Student: How does a nanobody grip a helical surface where greasy side chains lie among charged ones? The target is the Bacillota UPF0122 protein FYJ58_10730.

Target sequence: MNEIVELSLLFDFYGALLKEQKRQIFEDYVLNDLSLSEIASDRGISRQAVHDTVKRCRKELEEYEEKLSLIKKFQSVKQDVHEIQSIAASIKEHDEIDKIQRIVQLSNRILDEL

Starting nanobody: QLQLVESGGGLVQPGGSLRLSCEASGFTSSISLTAWYRQAPGKQRELVAFISSNGAADYADSVKGRFTISRDNAKNTVYLQMNSLRPEDTAIYYCAKLVPQGPGRMRTYWGKGTPVTVSS

Computed backbone of the complex, before any changes:
Amino acid sequence: MNEIVELSLLFDFYGALLKEQKRQIFEDYVLNDLSLSEIASDRGISRQAVHDTVKRCRKELEEYEEKLSLIKKFQSVKQDVHEIQSIAASIKEHDEIDKIQRIVQLSNRILDEL
Amino acid sequence: QLQLVESGGGLVQPGGSLRLSCEASGFTSSISLTAWYRQAPGKQRELVAFISSNGAADYADSVKGRFTISRDNAKNTVYLQMNSLRPEDTAIYYCAKLVPQGPGRMRTYWGKGTPVTVSS
């Protein structure tokens, strides 16, 4: 998995738990695609300070996932729902079409809630 | 229809205790975090504590050892027990629920807040 994609996923789940100043710096780096130098210039701090902040935020977010496993649980549920949809789509007997449509509908609703 | 209602705030002397409650209604996801934030006048909102649906919890350093977060799943309620309160704990306390959205995004829902004042 691409490092930026991994950081984006961590930020999506746990970014609200970071202190605001650190959170904004990390968001600029991961979501707004700013370089360390651009962030440093924008915020009036050294490039090394930005780098250290991003590194600390990443570690902090990884520790949250280690403790809470929200990404792991979300991905497991999502994978199971996709498998249910695949099985339902493979059923060819027409007498159960309404039940199959309901399963697909419920599966999509669960995915939208995640 | 999604609601978070805080209660239990008030005026208390230094060294005292309060128990805040956050009752959630209308939420259907079992994968979520509930967090308490606080905001003192003129300051940014800050995280105080959070708890997952299976009970894993953590705290800001400034409150660790004094505050305890807990949950009652049957009542859809999360509690913040605040002990050994100090004047610097004075703030509006907000309940937040962090809920996974579809493709890889968390959405945060906020309550309206409950004020806590710690003064002699």

Tutor: It has to cover nonpolar surface without stranding charges away from water. Every structure and change in binding here is predicted, with nothing measured. Numbering runs sequentially along each chain, not by an antibody scheme.

Student: The first step is D58Q, in the binder's CDR2, where aspartate rests against target K67. What happens?

Tutor: It is predicted to be deleterious. No reliable pose emerges, so blaming the lost negative charge is only a guess.

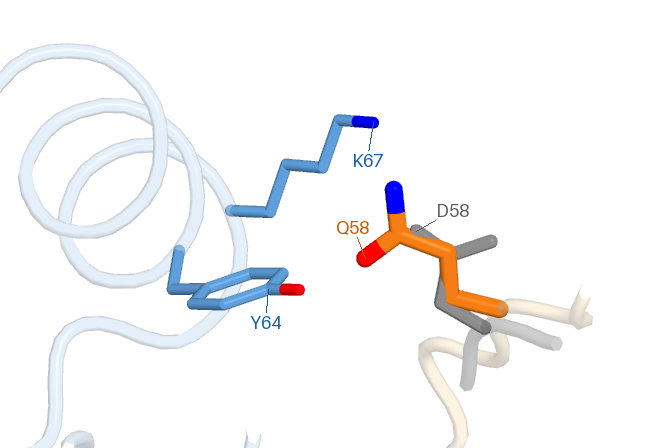
D58Q near target Y64 and K67, with the old side chain gray, the new one orange and target residues blue. Only one of the repeated predictions is pictured each time, with dashes for its possible hydrogen bonds; only those that persist from model to model count as bonds in the text.

Student: And G102L in CDR3? The glycine only grazes target F74.

Tutor: That is expected to help, and gives the new incumbent, our best design so far. Leucine lies against target F74 and K78, while binder P103 gains a backbone hydrogen bond to K78. Burying more nonpolar surface probably contributes.

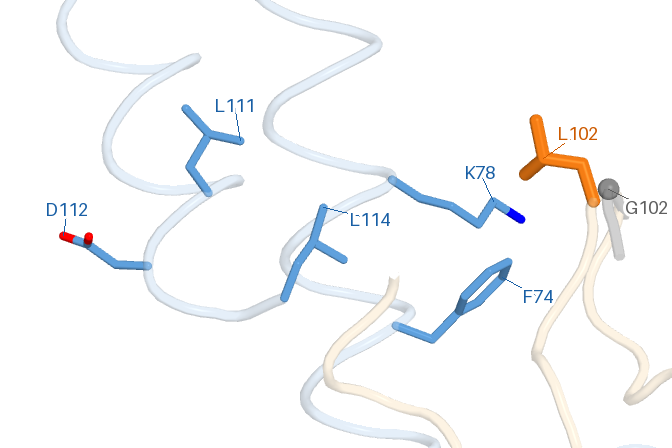
G102L beside target F74, K78 and L114.

Student: In CDR1, L33 nestles among target L17, L68 and L70. What about L33F?

Tutor: The edit is predicted to be damaging. The ring adds target Y14, but binder S30 and A57 lose hydrogen bonds, suggesting that its bulk displaces the nanobody.

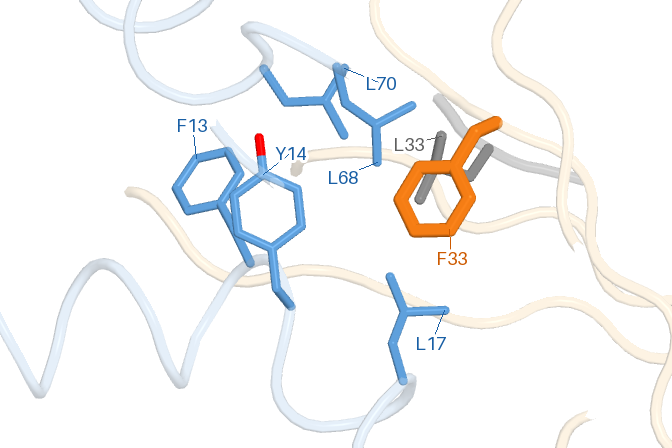
L33F among target Y14, L17, L68 and L70.

Student: What does L102A do, shortening the leucine on target F74 and K78?

Tutor: It is expected to hurt. Alanine makes a backbone hydrogen bond with target L114, apparently too little to replace the leucine's packing and the bond from binder P103 to K78.

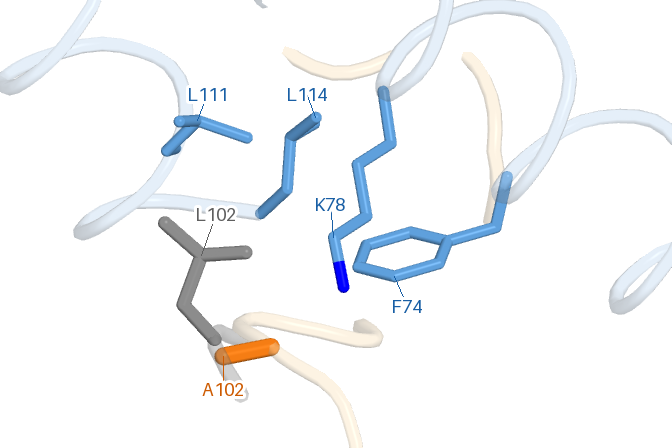
L102A near target F74, K78 and L114.

Student: Consider A56D/Q101N/M106Y. Binder A56 brushes target K67 and L68, Q101 brushes F74, and M106 touches F13 while pairing backbones with D12.

Tutor: Together they are predicted to be strongly deleterious. D56 stays marginal, N101 has no lasting contact, and Y106 meets target D12 and A16 without the backbone bond. That loss may matter, but the blame cannot be apportioned.

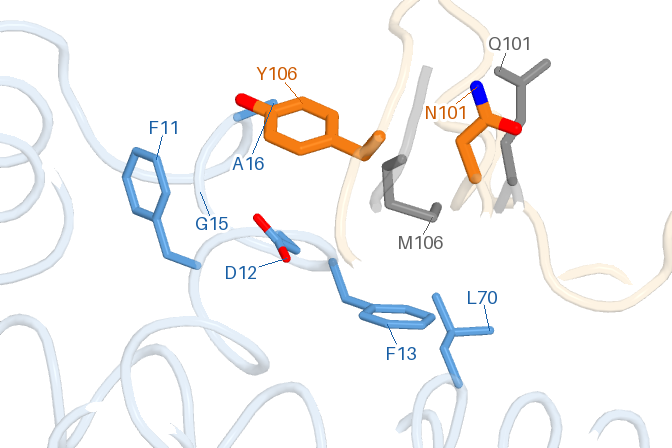
Q101N/M106Y with target D12, F13 and A16.

Student: And S29F/N54D/D58I? The old residues only skim the target: S29 at L114, N54 at K73, and D58 now at Y64 and K67.

Tutor: This step is expected to hurt badly. The modelled placement is too uncertain to explain why or to implicate one edit.

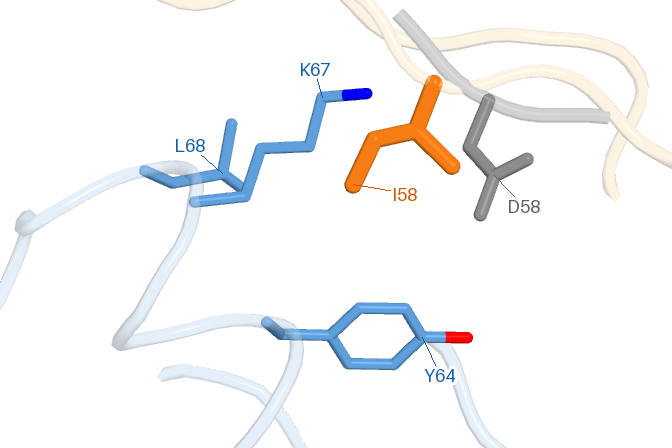
D58I near target Y64, K67 and L68.

Student: Binder S30 touches target L114 and hydrogen-bonds to the backbones of E113 and L114. How does S30H fare?

Tutor: It is predicted to be neutral, so serine stays. Histidine keeps the contact and bond with L114, which may suffice.

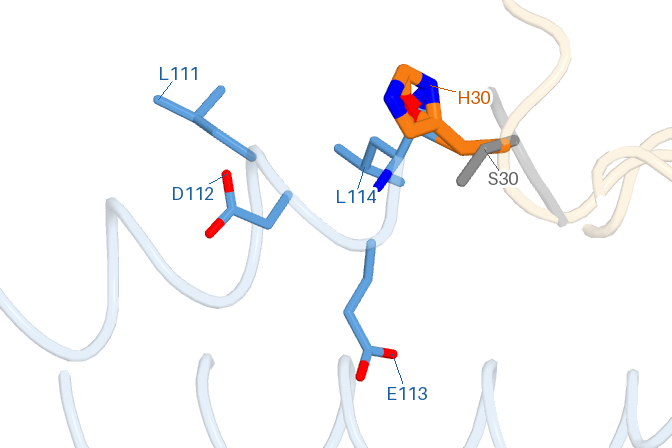
S30H beside target E113 and L114.

Student: What about A56V, where the CDR2 alanine hardly reaches target K67 and L68?

Tutor: Valine is predicted to be beneficial and joins the incumbent. It settles on L68, and that nonpolar contact seems to outweigh a lost backbone hydrogen bond from binder A57 to K67.

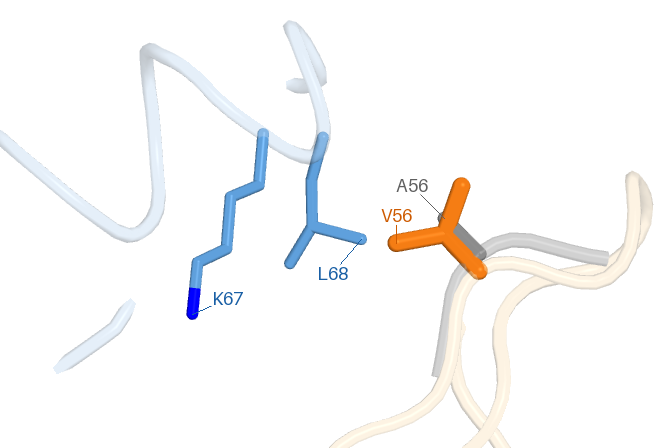
A56V beside target K67 and L68.

Student: Nearby, binder S52 just grazes target L68. What comes of S52R?

Tutor: It is predicted to be severely damaging. Arginine hydrogen-bonds to the L68 backbone and contacts target L68, L70 and K73, but brings its positive charge close to that lysine. Repulsion plausibly overwhelms the added contacts.

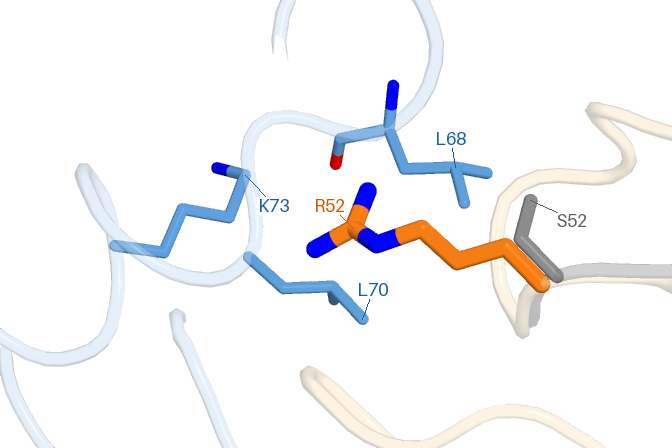
S52R near target L68, L70 and K73.

Student: In CDR1, I31 leans on target L70, K73 and L114. And I31D?

Tutor: Aspartate is expected to hurt. It forms a salt bridge with K73 but gives up the isoleucine's packing, which is probably worth more here.

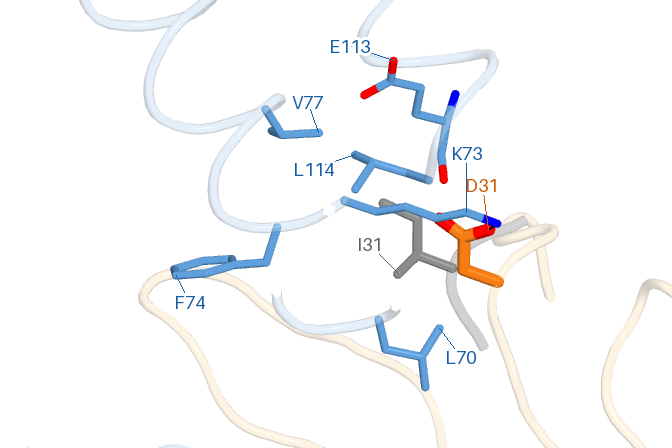
I31D among target L70, K73, F74 and L114.

Student: What about N54D alone? The binder's asparagine scarcely touches target K73.

Tutor: This edit is predicted to be advantageous and is carried forward. It also forms a salt bridge with K73, and likely pays because no packing is sacrificed. Its earlier appearance in a triple edit concealed that.

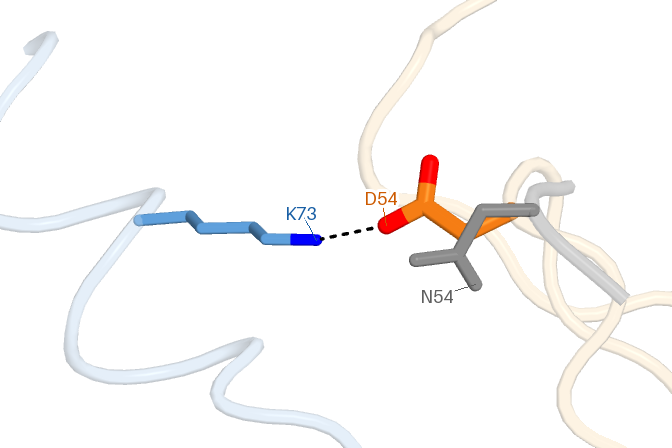
N54D beside target K73.

Student: Back at binder S52, on the fringe of target L68, what does S52A do?

Tutor: It is predicted to be tolerated, leaving the incumbent unchanged. Alanine is just as peripheral, so the serine hydroxyl seems to contribute little.

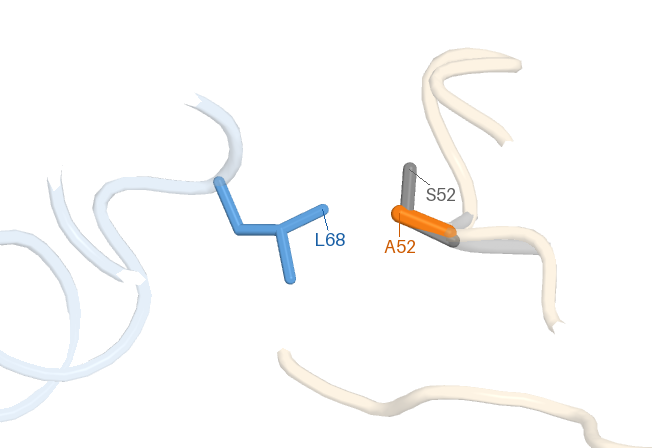
S52A beside target L68.

Student: And L33Y, replacing the leucine against target L17, L68 and L70?

Tutor: That is predicted to be highly deleterious. Tyrosine reaches target Y14 and hydrogen-bonds to the F13 backbone, but leaves L68, and binder P103 loses its bond to K78. As with phenylalanine, the ring may be too large.

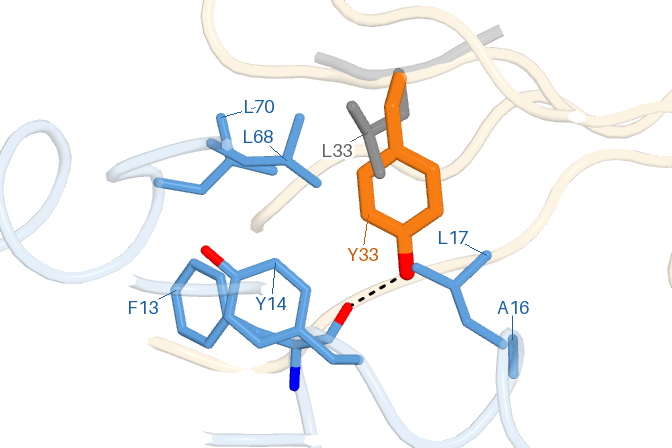
L33Y among target F13, Y14, L17, L68 and L70.

Student: Binder M106 now touches target F13 and L70 and pairs backbones with D12. What of M106H?

Tutor: Histidine is expected to hurt. It rests on D12 without the backbone bond, and binder L102 and P103 let go of target K78. Flexible methionine may seat CDR3 better than a ring does.

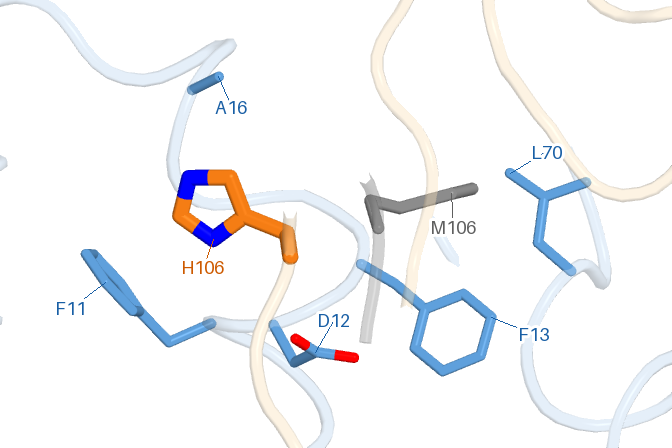
M106H near target D12, F13 and L70.

Student: Take V56I/P100A/R105S. Binder V56 contacts target L68, P100 contacts F13 and F74, and R105 contacts D12.

Tutor: The combination is predicted to be beneficial, and all three enter the incumbent. I56 spans target K67 and L68, A100 keeps only F74, S105 keeps D12, and binder I31 picks up L70. Broader packing at position 56 could contribute, but no edit is isolated.

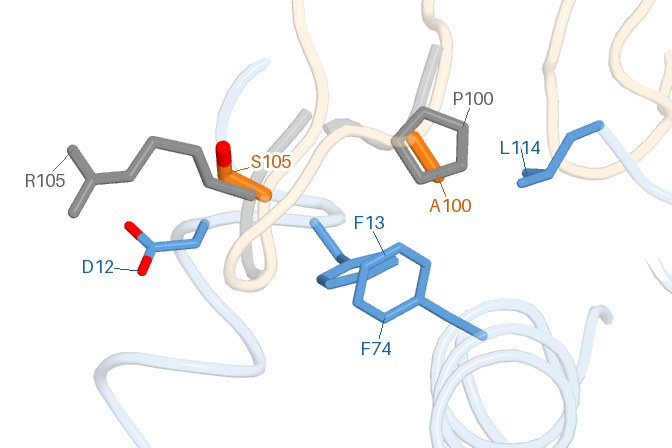
P100A/R105S with target D12, F13 and F74.

Student: How about S29D/L102S/P103K? Binder S29 lies on target L114, L102 covers F74 and K78, and the P103 backbone bonds to K78.

Tutor: The net effect is predicted to be neutral, so the incumbent stands. D29 retains L114, the S102 backbone bonds to K78, and K103 makes no stable contact. The contacts do not clearly explain why losing the leucine costs nothing overall here.

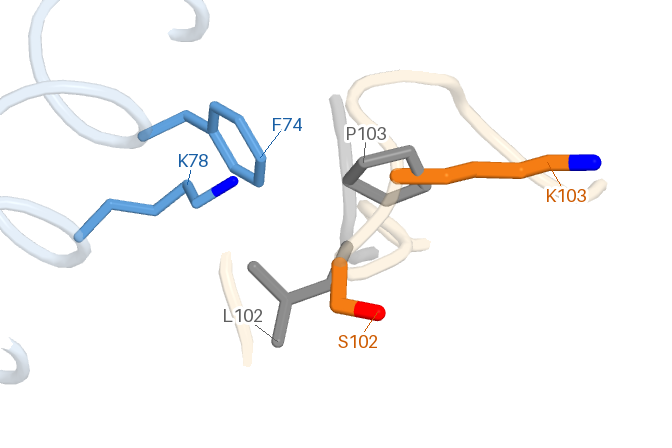
L102S/P103K beside target F74 and K78.

Student: And I31V/D58I/P103G? Binder I31 contacts target L70, K73, F74 and E113, D58 now has a salt bridge with K67, and P103 bonds to K78.

Tutor: This set is predicted to be damaging. V31 loses E113, I58 trades the salt bridge for contact with target Y64, and G103 releases K78. Any of these losses could be responsible.

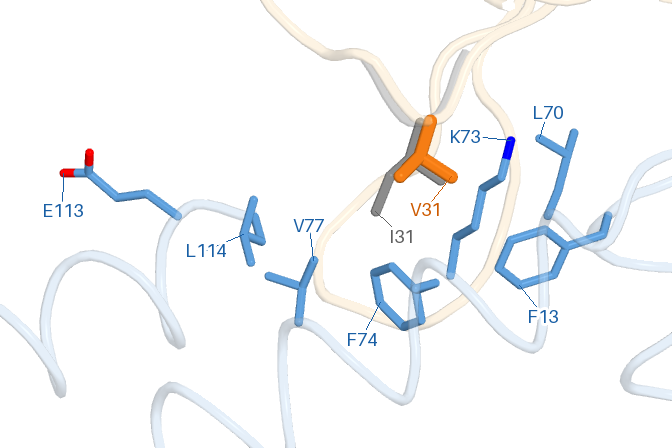
I31V among target L70, K73, F74 and E113.

Student: What about I31A? Besides those contacts, the isoleucine has a backbone hydrogen bond with target E113.

Tutor: It is expected to hurt. Alanine merely brushes target L70, E113 and L114. Together with I31D, this suggests the position needs a substantial nonpolar side chain.

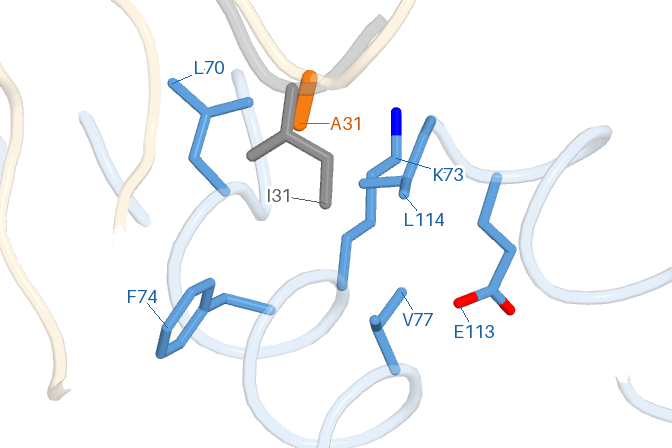
I31A among target L70, E113 and L114.

Student: Which design comes out best?

Tutor: The one carrying N54D/A56I/P100A/G102L/R105S, a combination predicted to be strongly advantageous over the start.

Its sequence is: QLQLVESGGGLVQPGGSLRLSCEASGFTSSISLTAWYRQAPGKQRELVAFISSDGIADYADSVKGRFTISRDNAKNTVYLQMNSLRPEDTAIYYCAKLVAQLPGSMRTYWGKGTPVTVSS

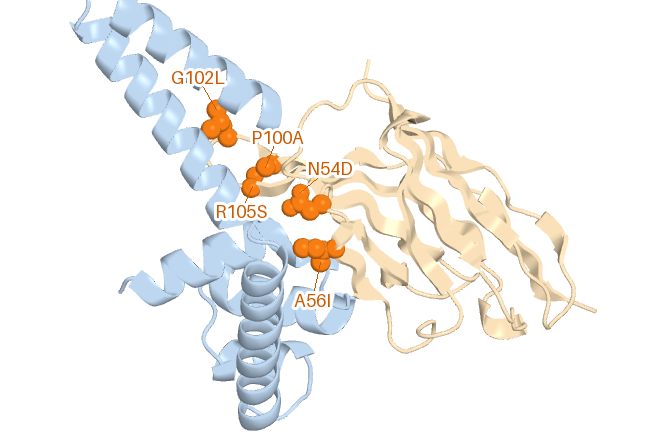
The final complex, with the target pale blue, the binder pale orange and side chains that differ from the start as orange spheres.

Student: So what does this target want from a binder?

Tutor: The predictions favor aliphatic side chains on its nonpolar surface: binder I31 on target L70 and F74, L33 among L17, L68 and L70, I56 on L68, and M106 on F13, with its backbone paired to D12. Leucine at binder position 102 is preferred to glycine or alanine, though serine is tolerated in one combination. Binder Y37, L47 and F50 also contact the target around A16 and L17, but no edit tests them.

Around that core, they favor acidic residues, with binder D54 facing target K73 and D58 facing K67. They disfavor rings at binder positions 33 and 106, arginine at 52, and shrinking I31 or making it acidic. A new hydrogen bond or salt bridge is not expected to help here if it costs well-fitted packing.